Client: The target is the bacterial cell shape determination protein CcmA: MTKPERDTAEGAISLIAPGMKIVGDCETDGTIRIEGRIEGTIRAGKSVVVGRSGEVIGDVFTQDAVISGRVSGNITAESRLELQATCDIQGELRSRRVQLDEGARFNGQVHMEEAGGSRVIKPALRPSETSAAASNPESPPAGG

The starting binder is a nanobody, numbered sequentially along its chain: EVQLVESGGGLVQAGGSLRLSCVASGIAVEDNIMAWYRQPPGNERDWVATIYGSIRIYADSVKGRFTVSRDNAKNTLYLQMNSLEPEDTATYYCWDRDNNIWGQGTLVTVSS

Structure prediction before any mutation:
């Protein structure tokens, strides 16, 4: 018998290779790894991995996300969001757990909501000063 | 050289509306990832909205009230701000993410 089970879909990994550019929305039940550029909304049922050379302009919706590249937009990772040392994110983050590696750059706000309603939620981000110009952007000219 | 010049800021009553402009030179605004940020008095700069191609993305705090747009022929980016609240008081900056160039900013003050 063939194996038409949705294991293939859940275990499936879609790869956007370096140099590829997609304009449009991407949706998968599984995992998408982005080493190229996507301009649009990404919905992944399992996980989204934005590699070091990857770039996303748009919103990301998934269960788990690991970000090493550039994102311009909002990221909703229902379960877990990992910001690795090389990431550069502009936008808002929403996740139950956020892990920030040393060197990660993030400029925006973090929303961490617990099940069971509103609780005092404190972002657990620790930006590193050892990476290039983290979320502390160059100030506009004072004379302007 | 890339230059961005914001204008249109001013004093407005709560509940009012205001439209900001960002005129670009040295780039075509349609080709770059462009954003609006704002810096409330005494606070860090916050992301407001991003526009690229047909993509428009907003911070939760402004979603439904603010609209980013552009006029490619005038090489100009716009931020339409409706239902303004005192918390929207800030200096608003236009930003070219691809070149990491900021405008000089335009002050918006929302009175209660």
């Amino acid at each position: 018998m063939t194996k038409p089970e949705r294991d293939t879909a859940e275990g499936a990994i879609s790869l956007i290779a370096p140099g590829m550019k997609i304009v449009g929305d991407c949706e998968t039940d599984g995992t998408i790894r982005i080493e190229g550029r996507i301009e649009g909304t990404i919905r992944a049922g399992k996980s989204v991995v934005v590699g070091r050379s990857g770039e996303v302009i748009g919103d990301v919706f998934t269960q788990d996300a690991v970000i090493s590249g550039r994102v311009s937009g909002n990221i909703t990772a229902e379960s877990r969001l990992e910001l690795q040392a090389t990431c550069d994110i502009q936008g808002e983050l929403r996740s139950r757990r956020v892990q920030l590696d040393e060197g990660a750059r993030f400029n925006g706000q973090v929303h961490m909501e617990e099940a069971g309603g509103s609780r005092v939620i404190k972002p657990a981000l620790r930006p590193s000063e050892t990476s290039a110009a983290a979320s502390n952007p160059e100030s506009p000219p004072a004379g302007g | 050289e890339v230059q961005l010049v914001e204008s249109g800021g001013g004093l407005v009553q709560a509940g009012g509306s205001l439209r900001l402009s960002c005129v670009a030179s040295g780039i075509a605004v349609e080709d770059n990832i462009m954003a609006w940020y704002r810096q409330p008095p005494g606070n860090e700069r916050d992301w407001v909205a991003t526009i690229y191609g047909s993509i428009r993305i907003y911070a939760d705090s402004v979603k439904g009230r603010f609209t980013v747009s552009r006029d490619n022929a005038k090489n100009t980016l716009y931020l339409q701000m409706n239902s303004l609240e005192p918390e929207d008081t800030a200096t608003y900056y236009c930003w070219d993410r691809d070149n990491n160039i900021w405008g000089q900013g335009t002050l918006v003050t929302v009175s209660s």

Where does it sit?

Consultant: Across the target's strands. Binder I33, Y52 and I55 gather around target I57, framework W47 lies against target N74, G91 and E92, and CDR3 reaches target D88 and Q90. All structures and outcomes here come from computer predictions, with nothing measured in a laboratory.

Client: What does Y58K do in the first trial?

Consultant: Predicted binding is much weaker, so the start remains the running best. The CDR2 tyrosine only grazes target N74, yet with lysine the binder cannot be placed reliably. So slight a contact does not explain the loss.

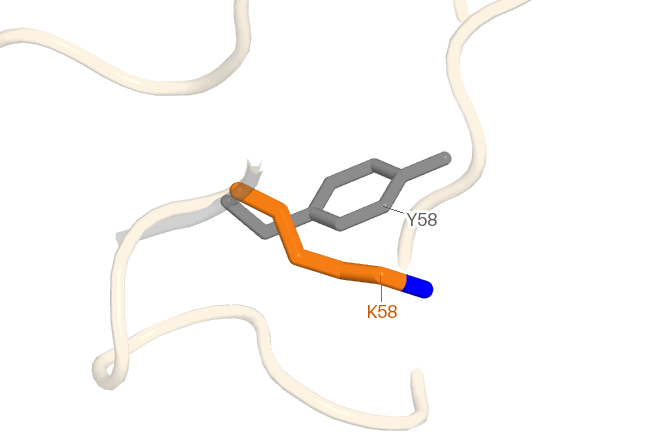
Y58K laid onto the earlier pose, with the old side chain gray, the new one orange, and no target residue (otherwise blue) near enough to draw. Only one of the repeated predictions is pictured each time, with dashes for its possible hydrogen bonds; the text goes by what most predictions agree on, which may be fewer bonds.

Client: And I33Y with I55G?

Consultant: Predicted affinity decreases sharply. These isoleucines, in CDR1 and CDR2, both rest against target I57, and the variant has no dependable pose. Tyrosine may crowd the patch while glycine strips away packing, but their effects cannot be separated.

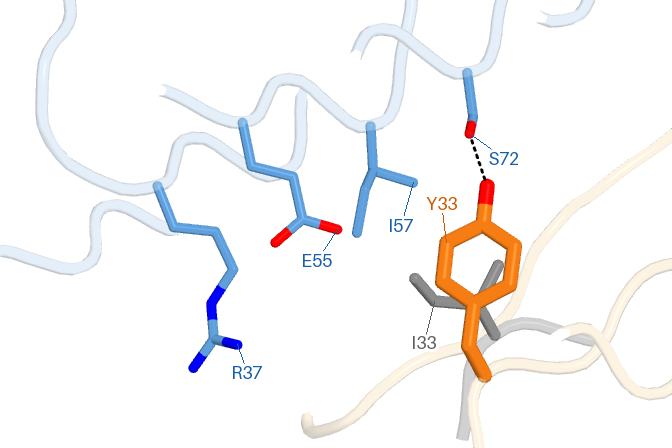
I33Y with target R37, E55, I57 and S72.

Client: What about I57T on the binder?

Consultant: Predicted binding is stronger, making this the running best. The CDR2 isoleucine lies against target G58 and G73, whereas threonine hydrogen bonds to target D59 and N74. Its hydroxyl probably suits these polar neighbours better than a hydrocarbon does. Binder W47 also gains a backbone hydrogen bond to target Q109.

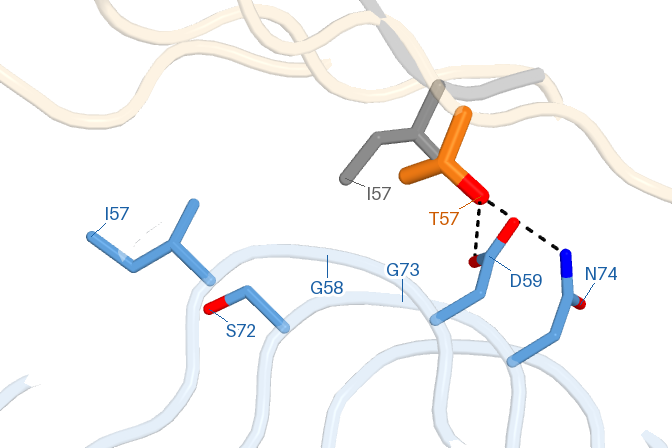
Binder I57T with target G58, D59, G73 and N74.

Client: Keeping that, how does I33A fare?

Consultant: There is a large decrease in predicted affinity, and no trustworthy pose emerges. Alanine is probably too short to supply the isoleucine's hydrophobic contact with target I57.

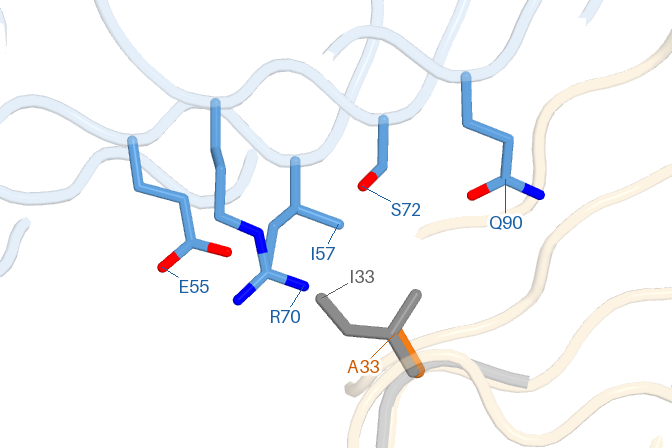
I33A laid onto the earlier pose, with target E55, I57 and S72.

Client: And I33F?

Consultant: Predicted binding is again much weaker, with the placement uncertain. Phenylalanine is hydrophobic too, but its broad ring may not fit where isoleucine meets target I57.

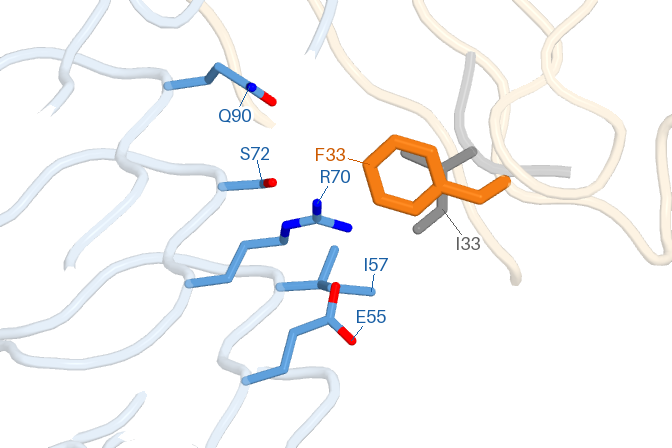
I33F with target E55, I57, R70 and S72.

Client: What happens with A28I?

Consultant: Predicted affinity decreases. Neither residue at this CDR1 position keeps in contact with the target, so the effect seems indirect. Binder Y52 gains a hydrogen bond to target E39, but binder W47 loses its bond to target Q109, and binder D98 nears the similarly charged target E55.

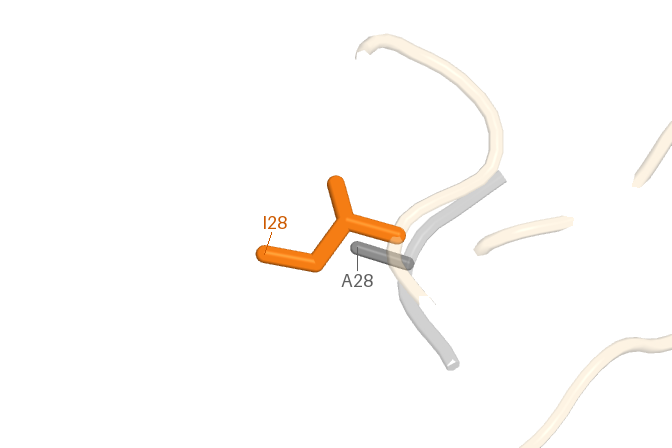
A28I, with no target residue near enough to draw.

Client: How about Y52W?

Consultant: It makes predicted binding far weaker. The CDR2 tyrosine hydrogen bonds to target R37 and nestles against R37, E39 and I57, while tryptophan yields no reliable pose. The missing hydroxyl or the larger ring could be responsible.

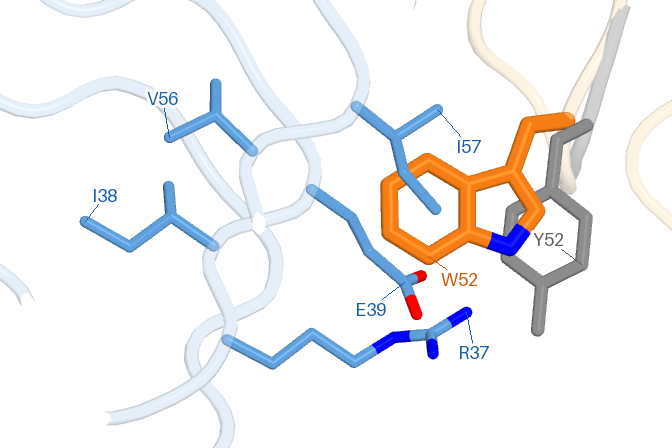
Y52W laid onto the earlier pose, with target R37, E39 and I57.

Client: What does I55V do?

Consultant: Predicted affinity increases, and the mutation joins the running best. Valine touches target E39 and I57 just as isoleucine does. A smaller branched side chain may fit more comfortably, though the contacts show no clear cause.

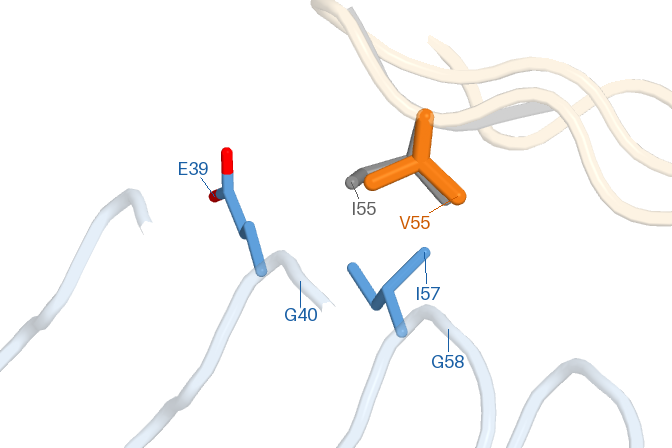
I55V with target E39, G40, I57 and G58.

Client: And W95T together with I101W?

Consultant: Predicted binding is stronger, so both CDR3 mutations carry forward. Binder W95 leans on target Q90, but T95 makes no lasting contact, nor does position 101 before or after. The pose shifts: binder R97 gains a backbone hydrogen bond to target Q90, while binder Y37 and W47 lose backbone-mediated bonds to target N107 and Q109. The reseating may help, but neither mutation can be credited alone.

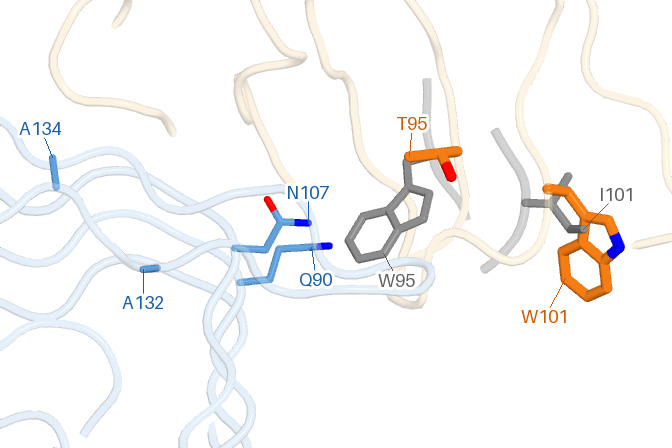
W95T and I101W with target Q90, N107, A132 and A134.

Client: What comes of Y58D?

Consultant: Weaker predicted binding. Position 58 now has a backbone hydrogen bond to target N74, which aspartate keeps. However, binder W47 loses its packing against target Q90, and binder T50 and R97 lose their hydrogen bonds to it, suggesting an indirect cost.

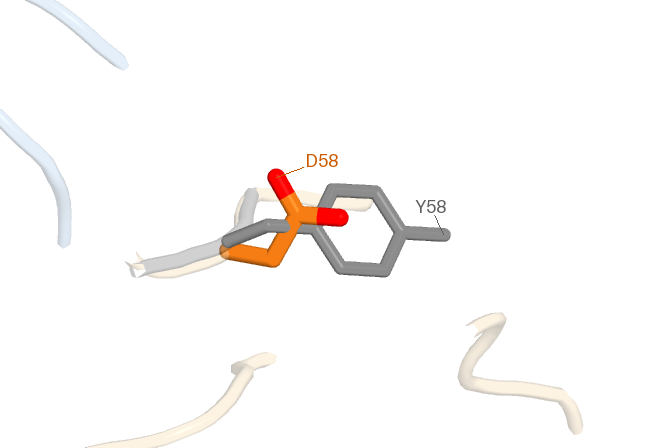
Y58D, with no target residue near enough to draw.

Client: How does R97K fare?

Consultant: Predicted affinity decreases greatly. This CDR3 arginine forms a salt bridge with target D88, hydrogen bonds to target S72 and the backbones of V71 and D88, and lies along target Q90 and R70, despite the latter's like charge. Lysine gives no dependable pose. It keeps the charge but probably cannot replace arginine's flat fan of hydrogen bond donors.

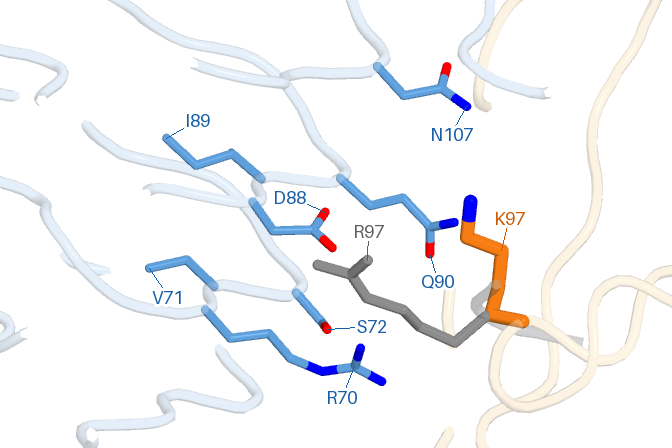
R97K laid onto the earlier pose, with target V71, S72, D88 and Q90.

Client: And R97S?

Consultant: Predicted binding is much weaker. Serine merely brushes target R70 and Q90, apparently too short to reach the arginine's other partners. Binder Y37 and T50 also lose their hydrogen bonds to target Q90.

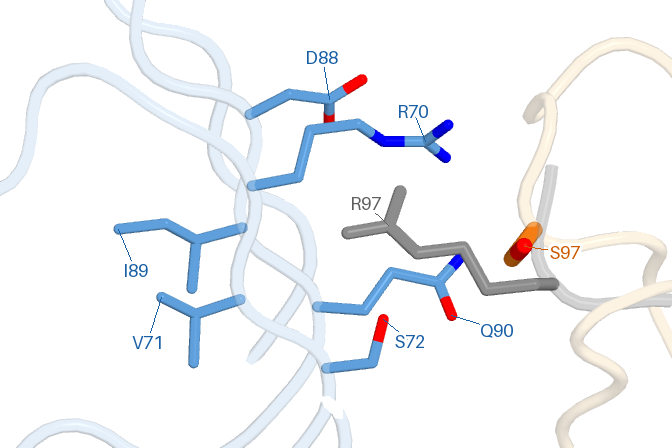
R97S with target R70, S72, D88 and Q90.

Client: What about I33V?

Consultant: Predicted affinity decreases. Valine still meets target I57, but the pose shifts, and binder W47, T50 and R97 each give up contact made with target Q90, in R97's case its backbone hydrogen bond. Isoleucine's extra carbon may help set how the binder sits.

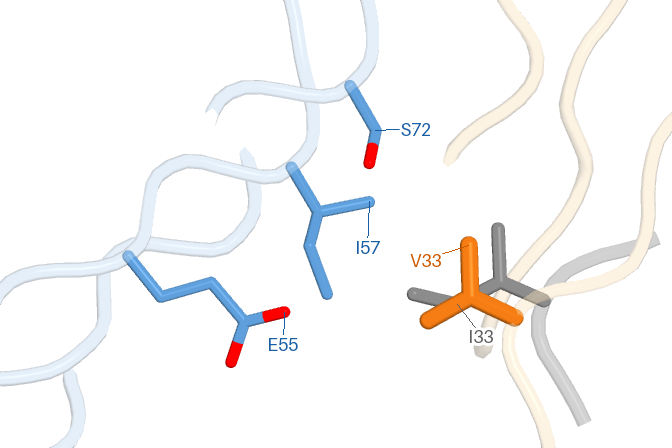
I33V with target E55, I57 and S72.

Client: What does R97E do?

Consultant: Predicted binding becomes far weaker, with no reliable placement. Glutamate would put negative charge beside target D88, and it cannot donate the arginine's side-chain hydrogen bonds. Both probably contribute.

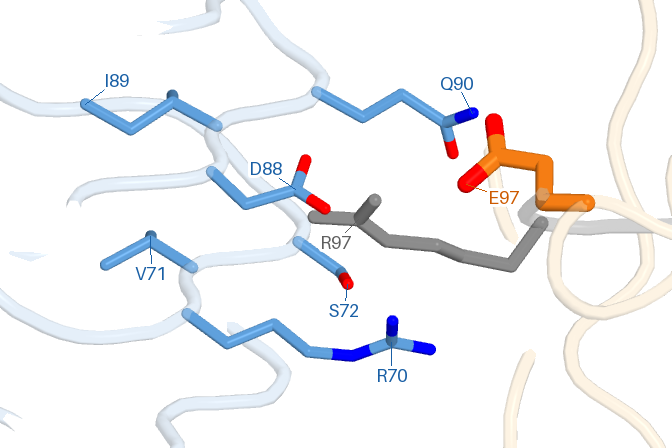
R97E laid onto the earlier pose, with target R70, S72 and D88.

Client: And T50L with Y58L?

Consultant: Predicted affinity is essentially unchanged, so the running best stays. In CDR2, L50 trades threonine's hydrogen bond to target Q90 for packing against target S72, while L58 keeps the backbone bond to target N74. The pose shifts, and binder W47 leaves target Q90 but gains G73 and Q109. Gains and losses may cancel.

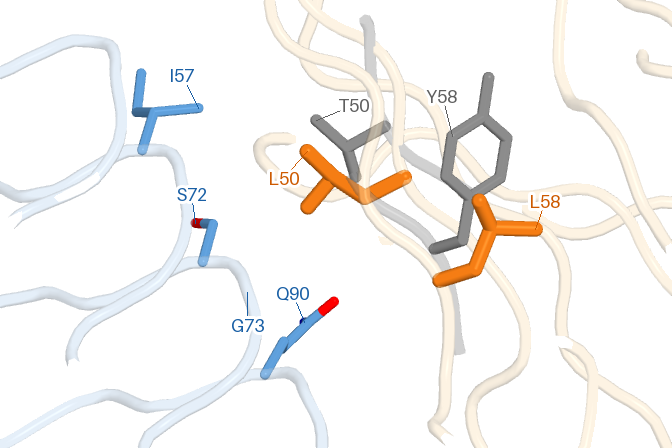
T50L and Y58L with target I57, S72, G73 and Q90.

Client: How about T57H?

Consultant: Predicted affinity decreases steeply. Threonine hydrogen bonds to target D59 and N74 while resting on G73, and histidine leaves the pose uncertain. Although polar, its ring is probably too bulky this close to the target's backbone.

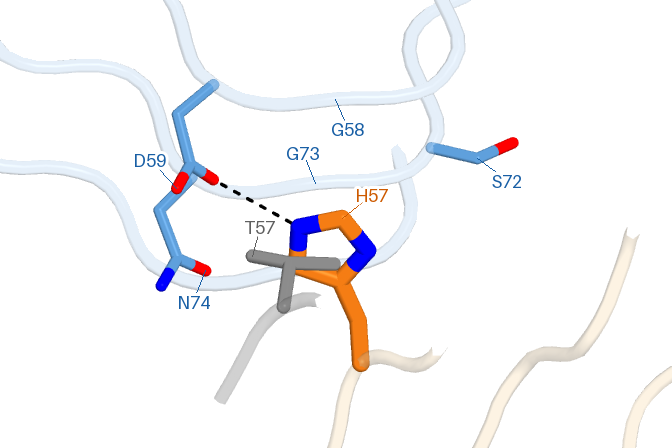
T57H with target D59, G73 and N74.

Client: Which design is best overall?

Consultant: The one carrying I55V, I57T, W95T and I101W. Its interface is confidently modelled, and its predicted binding is much stronger than the start's: EVQLVESGGGLVQAGGSLRLSCVASGIAVEDNIMAWYRQPPGNERDWVATIYGSVRTYADSVKGRFTVSRDNAKNTLYLQMNSLEPEDTATYYCTDRDNNWWGQGTLVTVSS

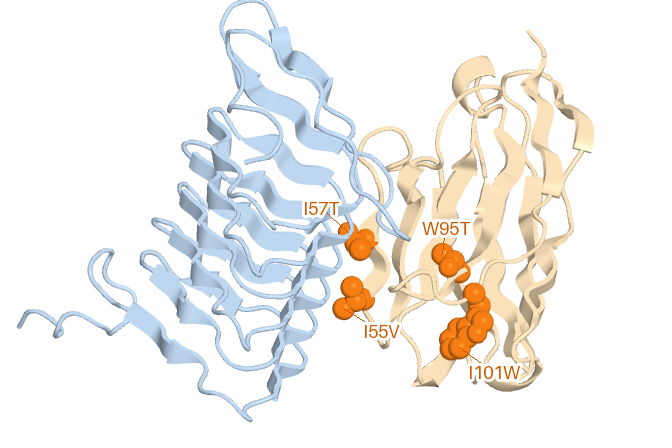
The final complex, target pale blue and binder pale orange, with side chains that differ from the start as orange spheres.

Client: What does this target want from a binder?

Consultant: The predictions favor arginine at binder position 97, engaging target D88, S72 and nearby backbone. Around target I57, they favor closely fitted binder side chains: isoleucine at 33, valine at 55, and tyrosine at 52, which also bonds to target R37. Binder position 57 does best with small, polar threonine facing target D59 and N74.

They also favor T95 and W101 as a pair. Contacts from binder W47, T50 and R97 to target Q90 fade in several poorer variants, though other contacts may compensate. The changes to avoid are lysine, serine or glutamate at binder 97, resizing 33, tryptophan at 52, histidine at 57, isoleucine at 28, and charge of either sign at 58.